The target is a DUF1918 domain-containing protein from Actinomycetes, or possibly one domain of it. Its site combines largely hydrophobic strands with loops carrying acidic and aromatic side chains.

Target sequence: MNAHRGDEILLQPPGAGHPVRDGEVIGVDDPDGFPPYLVRWSDGRTTLLYPGPDAQVKHLHGCGSPPDPTQD

The binder is an antibody Fv, with heavy (HC) and light (LC) chains each numbered sequentially.

Starting sequences: VH: QVQLQQPGAELVKPGASVRLSCKASGYTFTRHAIYWVRQRPGQGLQSIGGINPRNGKTNFNERFKTKATLTVDKSSSIAYLQLNSLTSEDSAVYYCTRLLAIEKLKLLDYWGQGTLVTVSA VL: DIQMTQTTSSLSASLGDRVTISCRASQDVSNELNWYQQKPDGTVKLLIYYANNLHSGVSSRFSGSGSGTDYSLTIKNLEQEDIATYFCQQGKNLPYTFGGGTKLEIK

All structures and binding outcomes here are computed, not measured. Each mutant is built from and compared with the reference, the best design so far. Residues without HC or LC belong to the target.

## Mutant 1

What does HC R54K do in CDR-H2?

Result: Predicted affinity is essentially unchanged. Either side chain only grazes Pro31, so the position seems peripheral. HC Asp109 gains packing on Tyr50, but the reference stays.

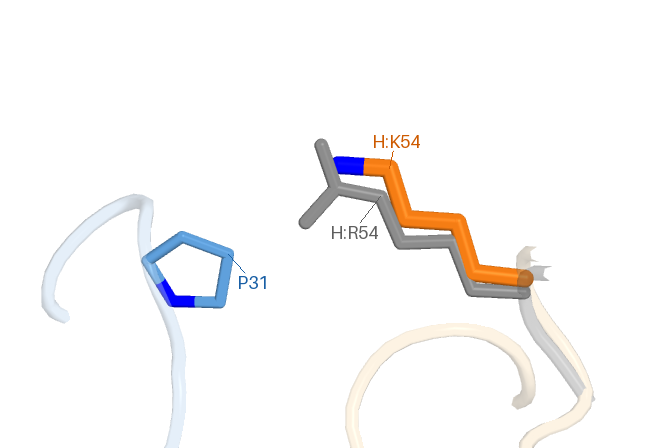
HC R54K near Pro31, with the old side chain gray, the new one orange and target residues blue. Only one of the repeated predictions is pictured each time, with dashes for its possible hydrogen bonds; the text goes by what most predictions agree on, which may be fewer bonds.

## Mutant 2

How does HC L100F fare with LC Y49F?

Result: Predicted affinity is far lower, with no reliable pose. In the reference, HC Leu100 of CDR-H3 packs against Asp29, Pro36 and Leu48, while framework LC Tyr49 rests on Leu48 and hydrogen-bonds to its backbone. Crowding at HC 100 or loss of the tyrosine hydroxyl could be responsible.

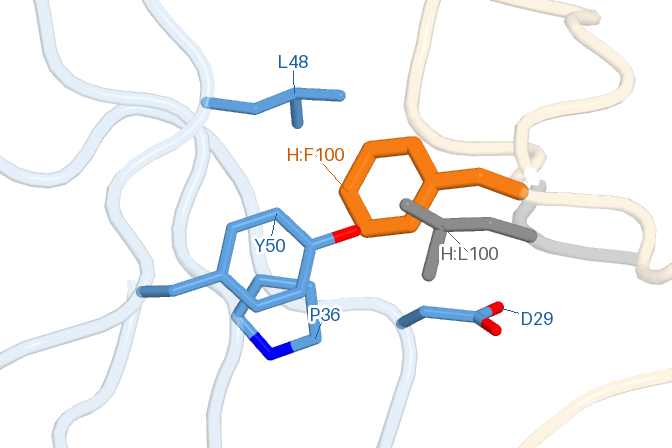
HC L100F with Asp29, Pro36, Leu48 and Tyr50.

## Mutant 3

What follows from HC R31P plus LC Y49K?

Result: Predicted affinity decreases sharply, and placement becomes uncertain. HC Arg31, in CDR-H1, forms a salt bridge with Asp30 and packs on Phe34. Proline cannot make that bridge, and lysine puts a charge where a ring meets Leu48. Either may hurt.

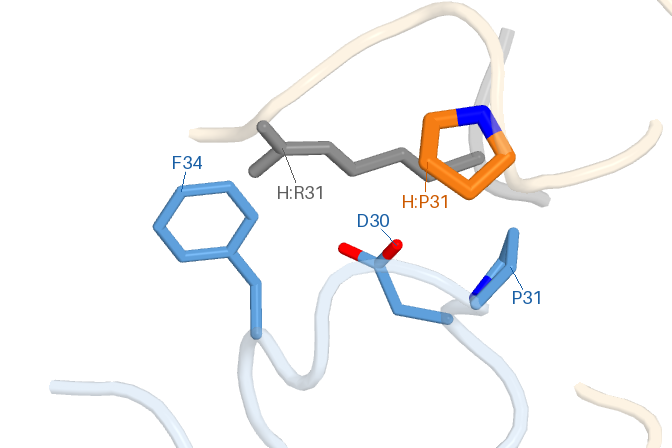
HC R31P with Asp30, Pro31 and Phe34.

## Mutant 4

What about HC R31Y alone?

Result: Predicted affinity is lower, without a dependable pose. Tyrosine gives up the charge pairing with Asp30, and its large ring may fit this acidic loop poorly.

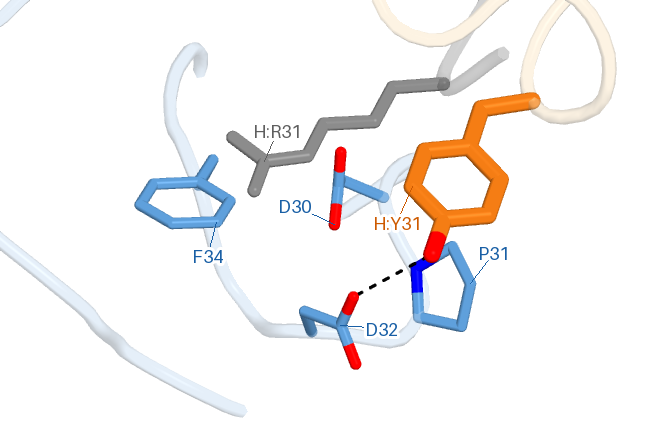
HC R31Y with Asp30, Pro31, Asp32 and Phe34.

## Mutant 5

How does CDR-H3 respond to HC I102R?

Result: A large decrease in predicted affinity follows, and the pose is unresolved. HC Ile102 lies across Gly27, Val28, Asp29 and Leu38. Despite the aspartate, this patch probably suits a compact hydrocarbon better than a long, charged side chain.

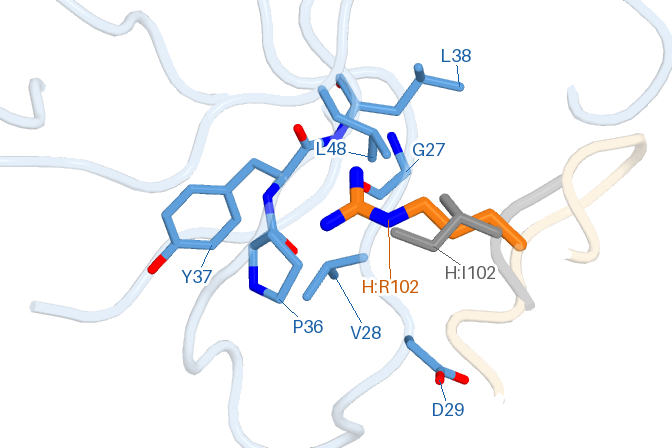
HC I102R laid onto the reference pose, near Gly27, Val28, Asp29 and Leu38.

## Mutant 6

What is the effect of HC L100M?

Result: Predicted affinity decreases, with no trustworthy pose. Methionine is hydrophobic too, so leucine's branched shape may be what fits among Asp29, Pro36 and Leu48.

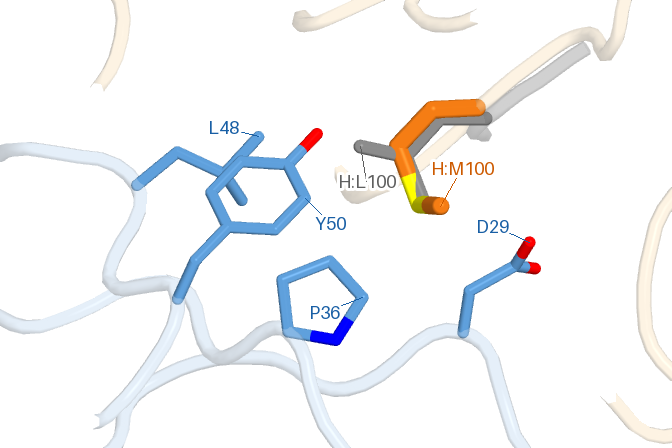
HC L100M with Asp29, Pro36, Leu48 and Tyr50.

## Mutant 7

How do HC R31I and HC A101N act together?

Result: Predicted affinity stays about level. HC Ile31 replaces the salt bridge with packing on Asp29, Asp30 and Pro31. HC Asn101 touches Pro69 but lacks the backbone hydrogen bond that alanine makes to Asp29, and HC Leu100 also leaves Asp29. Gains and losses may cancel, and the reference stays.

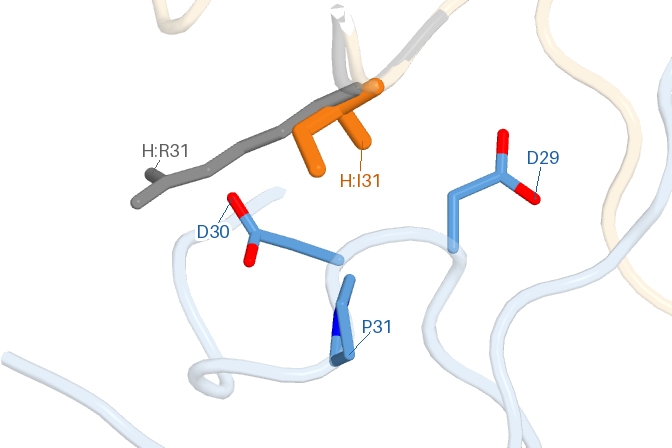
HC R31I near Asp29, Asp30 and Pro31, with the old binder laid onto the new pose.

## Mutant 8

And HC R31K with HC A101P?

Result: Predicted affinity is much lower, and no pose is convincing. Lysine keeps the charge near Asp30, though with shorter reach. Proline has no backbone NH to donate, so it may break the hydrogen bond to Asp29 or distort CDR-H3. The effects cannot be separated.

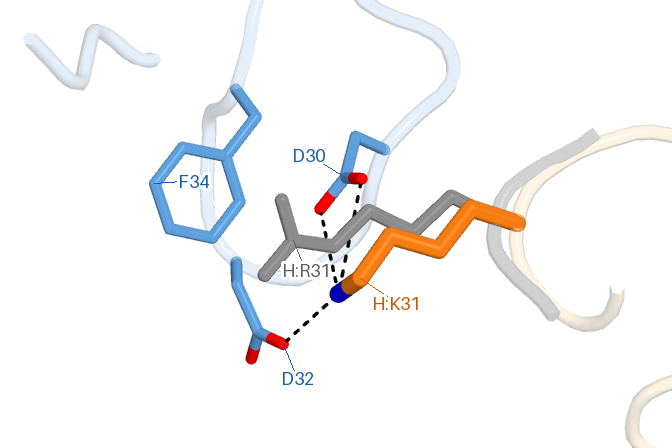
HC R31K with Asp30, Asp32 and Phe34.

## Mutant 9

What if HC A101P accompanies HC Y110W?

Result: Predicted affinity decreases, again leaving the pose in doubt. Proline is a recurring suspect, but tryptophan could also disturb the packing of HC Tyr110, at the end of CDR-H3, against Tyr50.

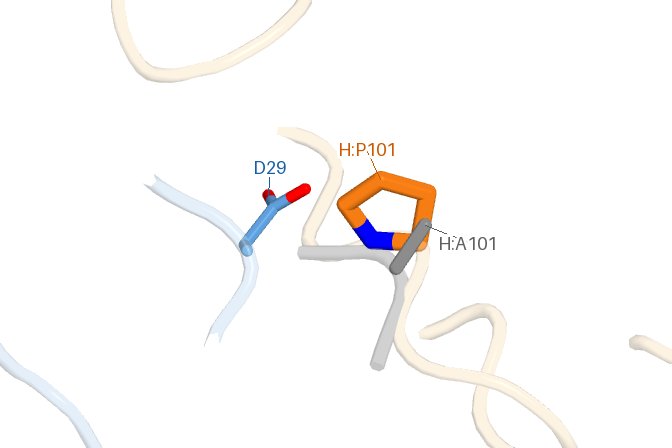
HC A101P laid onto the reference pose beside Asp29.

## Mutant 10

What do HC A101K and HC L108F do in CDR-H3?

Result: Predicted affinity is higher, and this pair enters the reference. HC Lys101 retains the backbone hydrogen bond to Asp29, while HC 108 has no lasting target contact before or after. HC Asp109 gains packing on Tyr50, and HC Leu105 leaves Leu38. These contacts do not explain the gain, though lysine might complement the acidic loop or phenylalanine might brace CDR-H3.

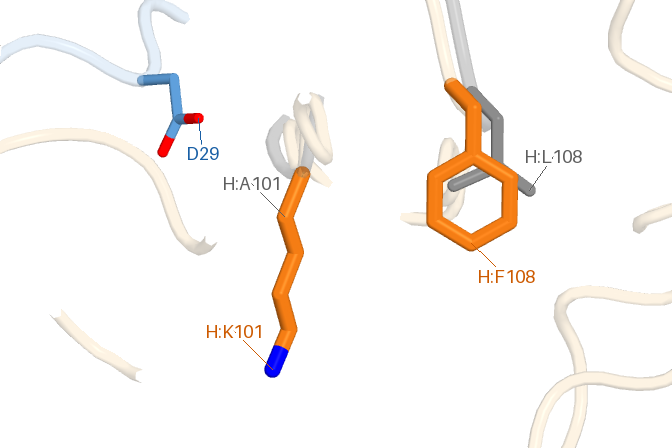
HC A101K and HC L108F, with Asp29.

## Mutant 11

How does HC I102K fare alongside HC E103I?

Result: Predicted affinity decreases greatly, and the binder cannot be placed reliably. HC Glu103 forms a salt bridge with Arg5 and packs on Leu38; isoleucine cannot keep the bridge. Lysine at HC 102 echoes the earlier arginine, suggesting that the Gly27–Val28 patch resists positive charge, though neither substitution is isolated.

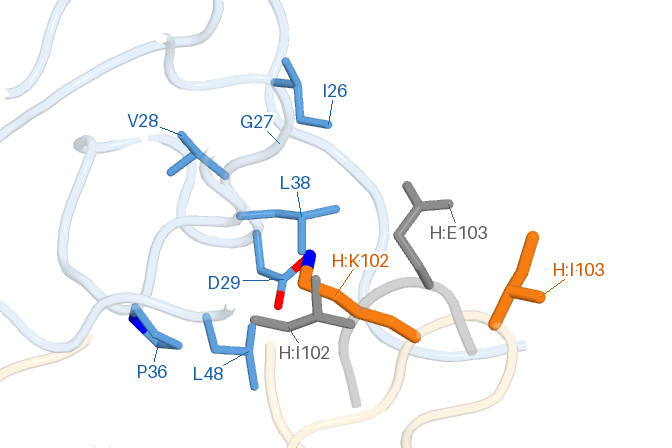
HC I102K and HC E103I with Ile26, Gly27, Val28, Asp29 and Leu38.

## Mutant 12

What happens with LC Y49V and LC H55P?

Result: There is little change in predicted affinity, so the reference stands. LC Val49 loses the hydrogen bond to Leu48 and hardly reaches it, while LC Pro55, in CDR-L2, packs on Tyr50 as histidine does. LC Ser56 now hydrogen-bonds to the backbones of Leu48 and Tyr50 and touches Leu49. This may offset the loss, along with reduced HC packing on Asp30, Leu38 and Leu48.

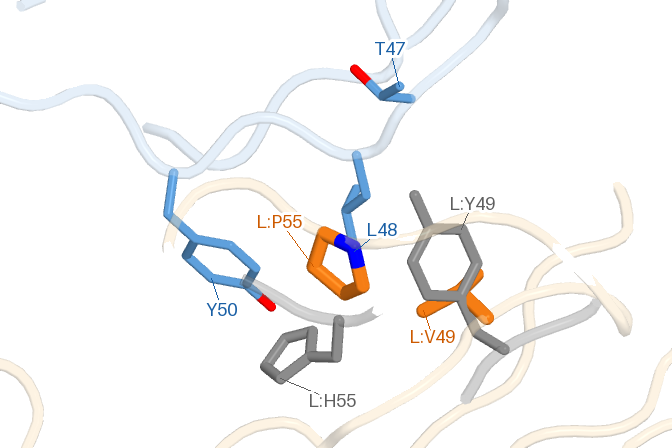
LC Y49V and LC H55P with Thr47, Leu48 and Tyr50.

## Mutant 13

What comes of HC E103L with HC L105I?

Result: Predicted affinity increases, and both CDR-H3 substitutions are carried forward. HC Leu103 gives up the Arg5 salt bridge, keeps Leu38 and adds Ile26. Packing at HC 105 shifts from Leu48 to Leu38. Together they plausibly cover the hydrophobic strands better, outweighing an ion pair that competes with water.

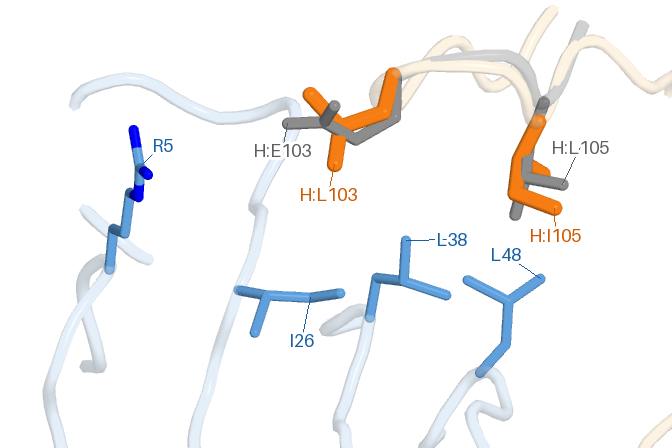
HC E103L and HC L105I with Arg5, Ile26, Leu38 and Leu48.

## Mutant 14

How does HC L99K compare?

Result: Predicted affinity is lower. Both side chains merely brush Asp29, so the new charge finds no salt bridge. HC Leu103 loses Ile26, hinting that HC Leu99 helps shape CDR-H3.

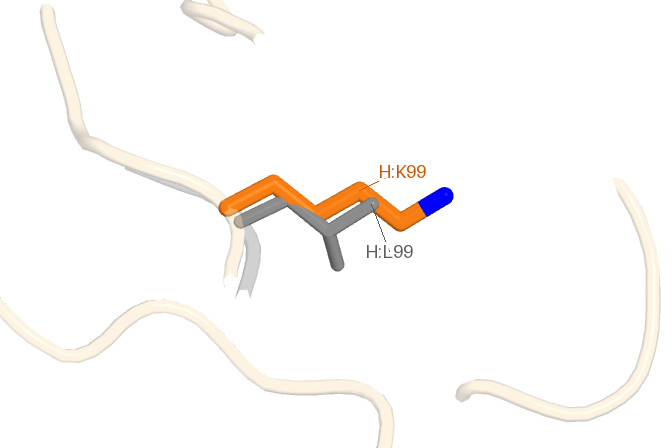
HC L99K, with no target residue close enough to draw.

## Mutant 15

What about HC L103M with LC H55V?

Result: The pair lowers predicted affinity. Methionine preserves the packing on Ile26 and Leu38, but LC Val55 no longer holds Tyr50. That lost contact is the likelier cause, although methionine's flexibility could contribute.

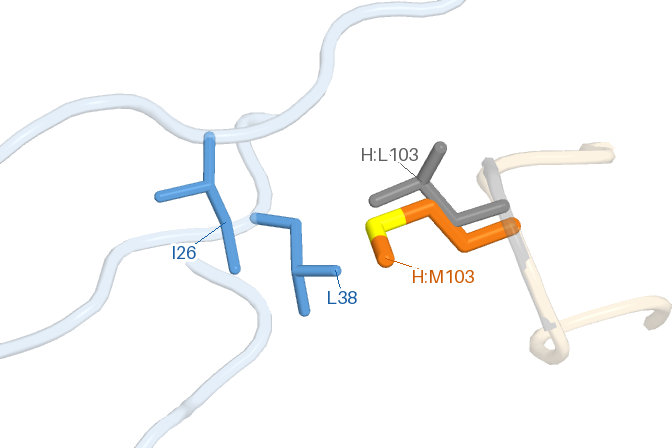
HC L103M with Ile26 and Leu38.

## Mutant 16

What does HC R31H do alone?

Result: Predicted affinity increases, making this the new reference. HC Arg31 has by now settled against Asp30, Pro31 and Asp32, forming salt bridges with the aspartates. Histidine keeps the packing and trades the bridges for a hydrogen bond to Asp30. Its compact polar ring may fit the loop while sacrificing less flexibility than arginine.

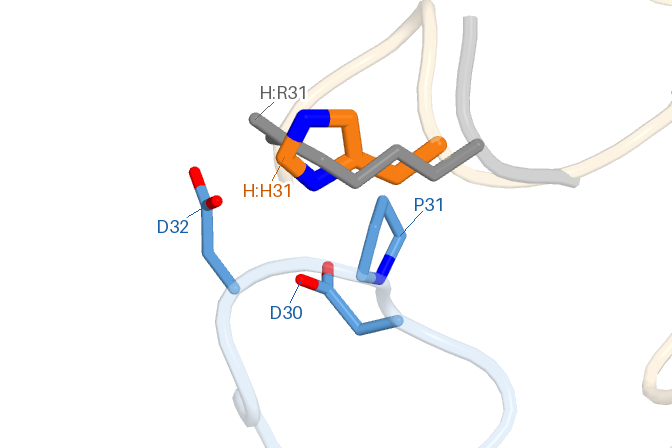
HC R31H with Asp30, Pro31 and Asp32.

## Mutant 17

How do HC H31L and HC Y110F fare?

Result: Predicted affinity is far lower. HC Leu31 still packs on Asp30 and Pro31 but loses the hydrogen bond and Asp32. HC Phe110 stays on Tyr50, and HC Ile105 gains Leu48, yet HC Leu100 and HC Lys101 both lose Asp29. A loosened grip on the acidic loop may explain the decrease, but either substitution could cause it.

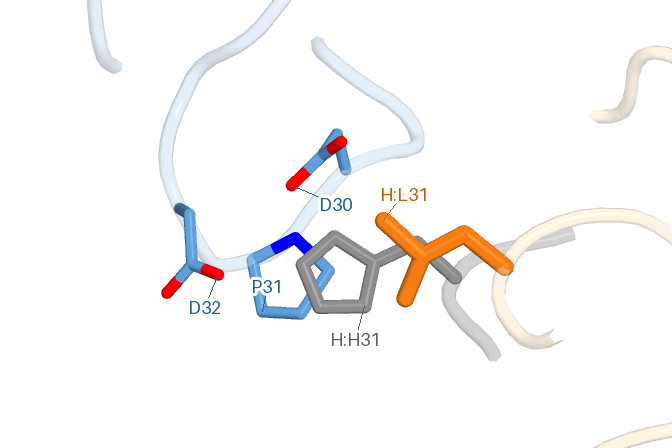
HC H31L with Asp30, Pro31 and Asp32.

## What the target wants

The best design is mutant 16, carrying HC R31H, A101K, E103L, L105I and L108F. Its modelled interface is confident, and its predicted affinity is far higher than at the start.

Final sequences: VH: QVQLQQPGAELVKPGASVRLSCKASGYTFTHHAIYWVRQRPGQGLQSIGGINPRNGKTNFNERFKTKATLTVDKSSSIAYLQLNSLTSEDSAVYYCTRLLKILKIKLFDYWGQGTLVTVSA VL: DIQMTQTTSSLSASLGDRVTISCRASQDVSNELNWYQQKPDGTVKLLIYYANNLHSGVSSRFSGSGSGTDYSLTIKNLEQEDIATYFCQQGKNLPYTFGGGTKLEIK

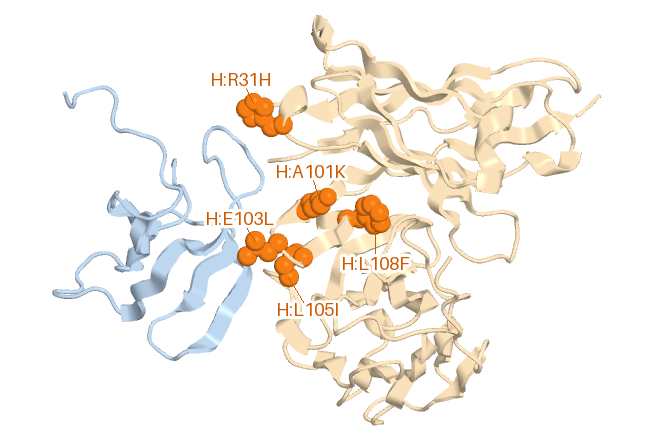
The final complex, with the target pale blue, the binder pale orange and side chains differing from the start as orange spheres.

The predictions favor a hydrophobic CDR-H3 face: HC Leu100 on Pro36 and Leu48, HC Ile102 across Gly27, Val28 and Leu38, and HC Ile105 on Leu38. HC Leu103 is favored together with HC Ile105, though its contacts are not steady in the final model.

At the acidic loop, they favor hydrogen bonding, from HC His31 to Asp30 and from HC His32 and the HC Lys101 backbone to Asp29. Salt bridges appear dispensable. HC Asp109, HC Tyr110 and LC His55 hold Tyr50, while LC Tyr49 engages Leu48, a role LC Ser56 may partly take over.

The predictions disfavor arginine at HC 102, lysine at HC 99, methionine at HC 100 and tyrosine at HC 31. Proline at HC 101, lysine at HC 102 and valine at LC 55 are also suspect, though tested only in pairs.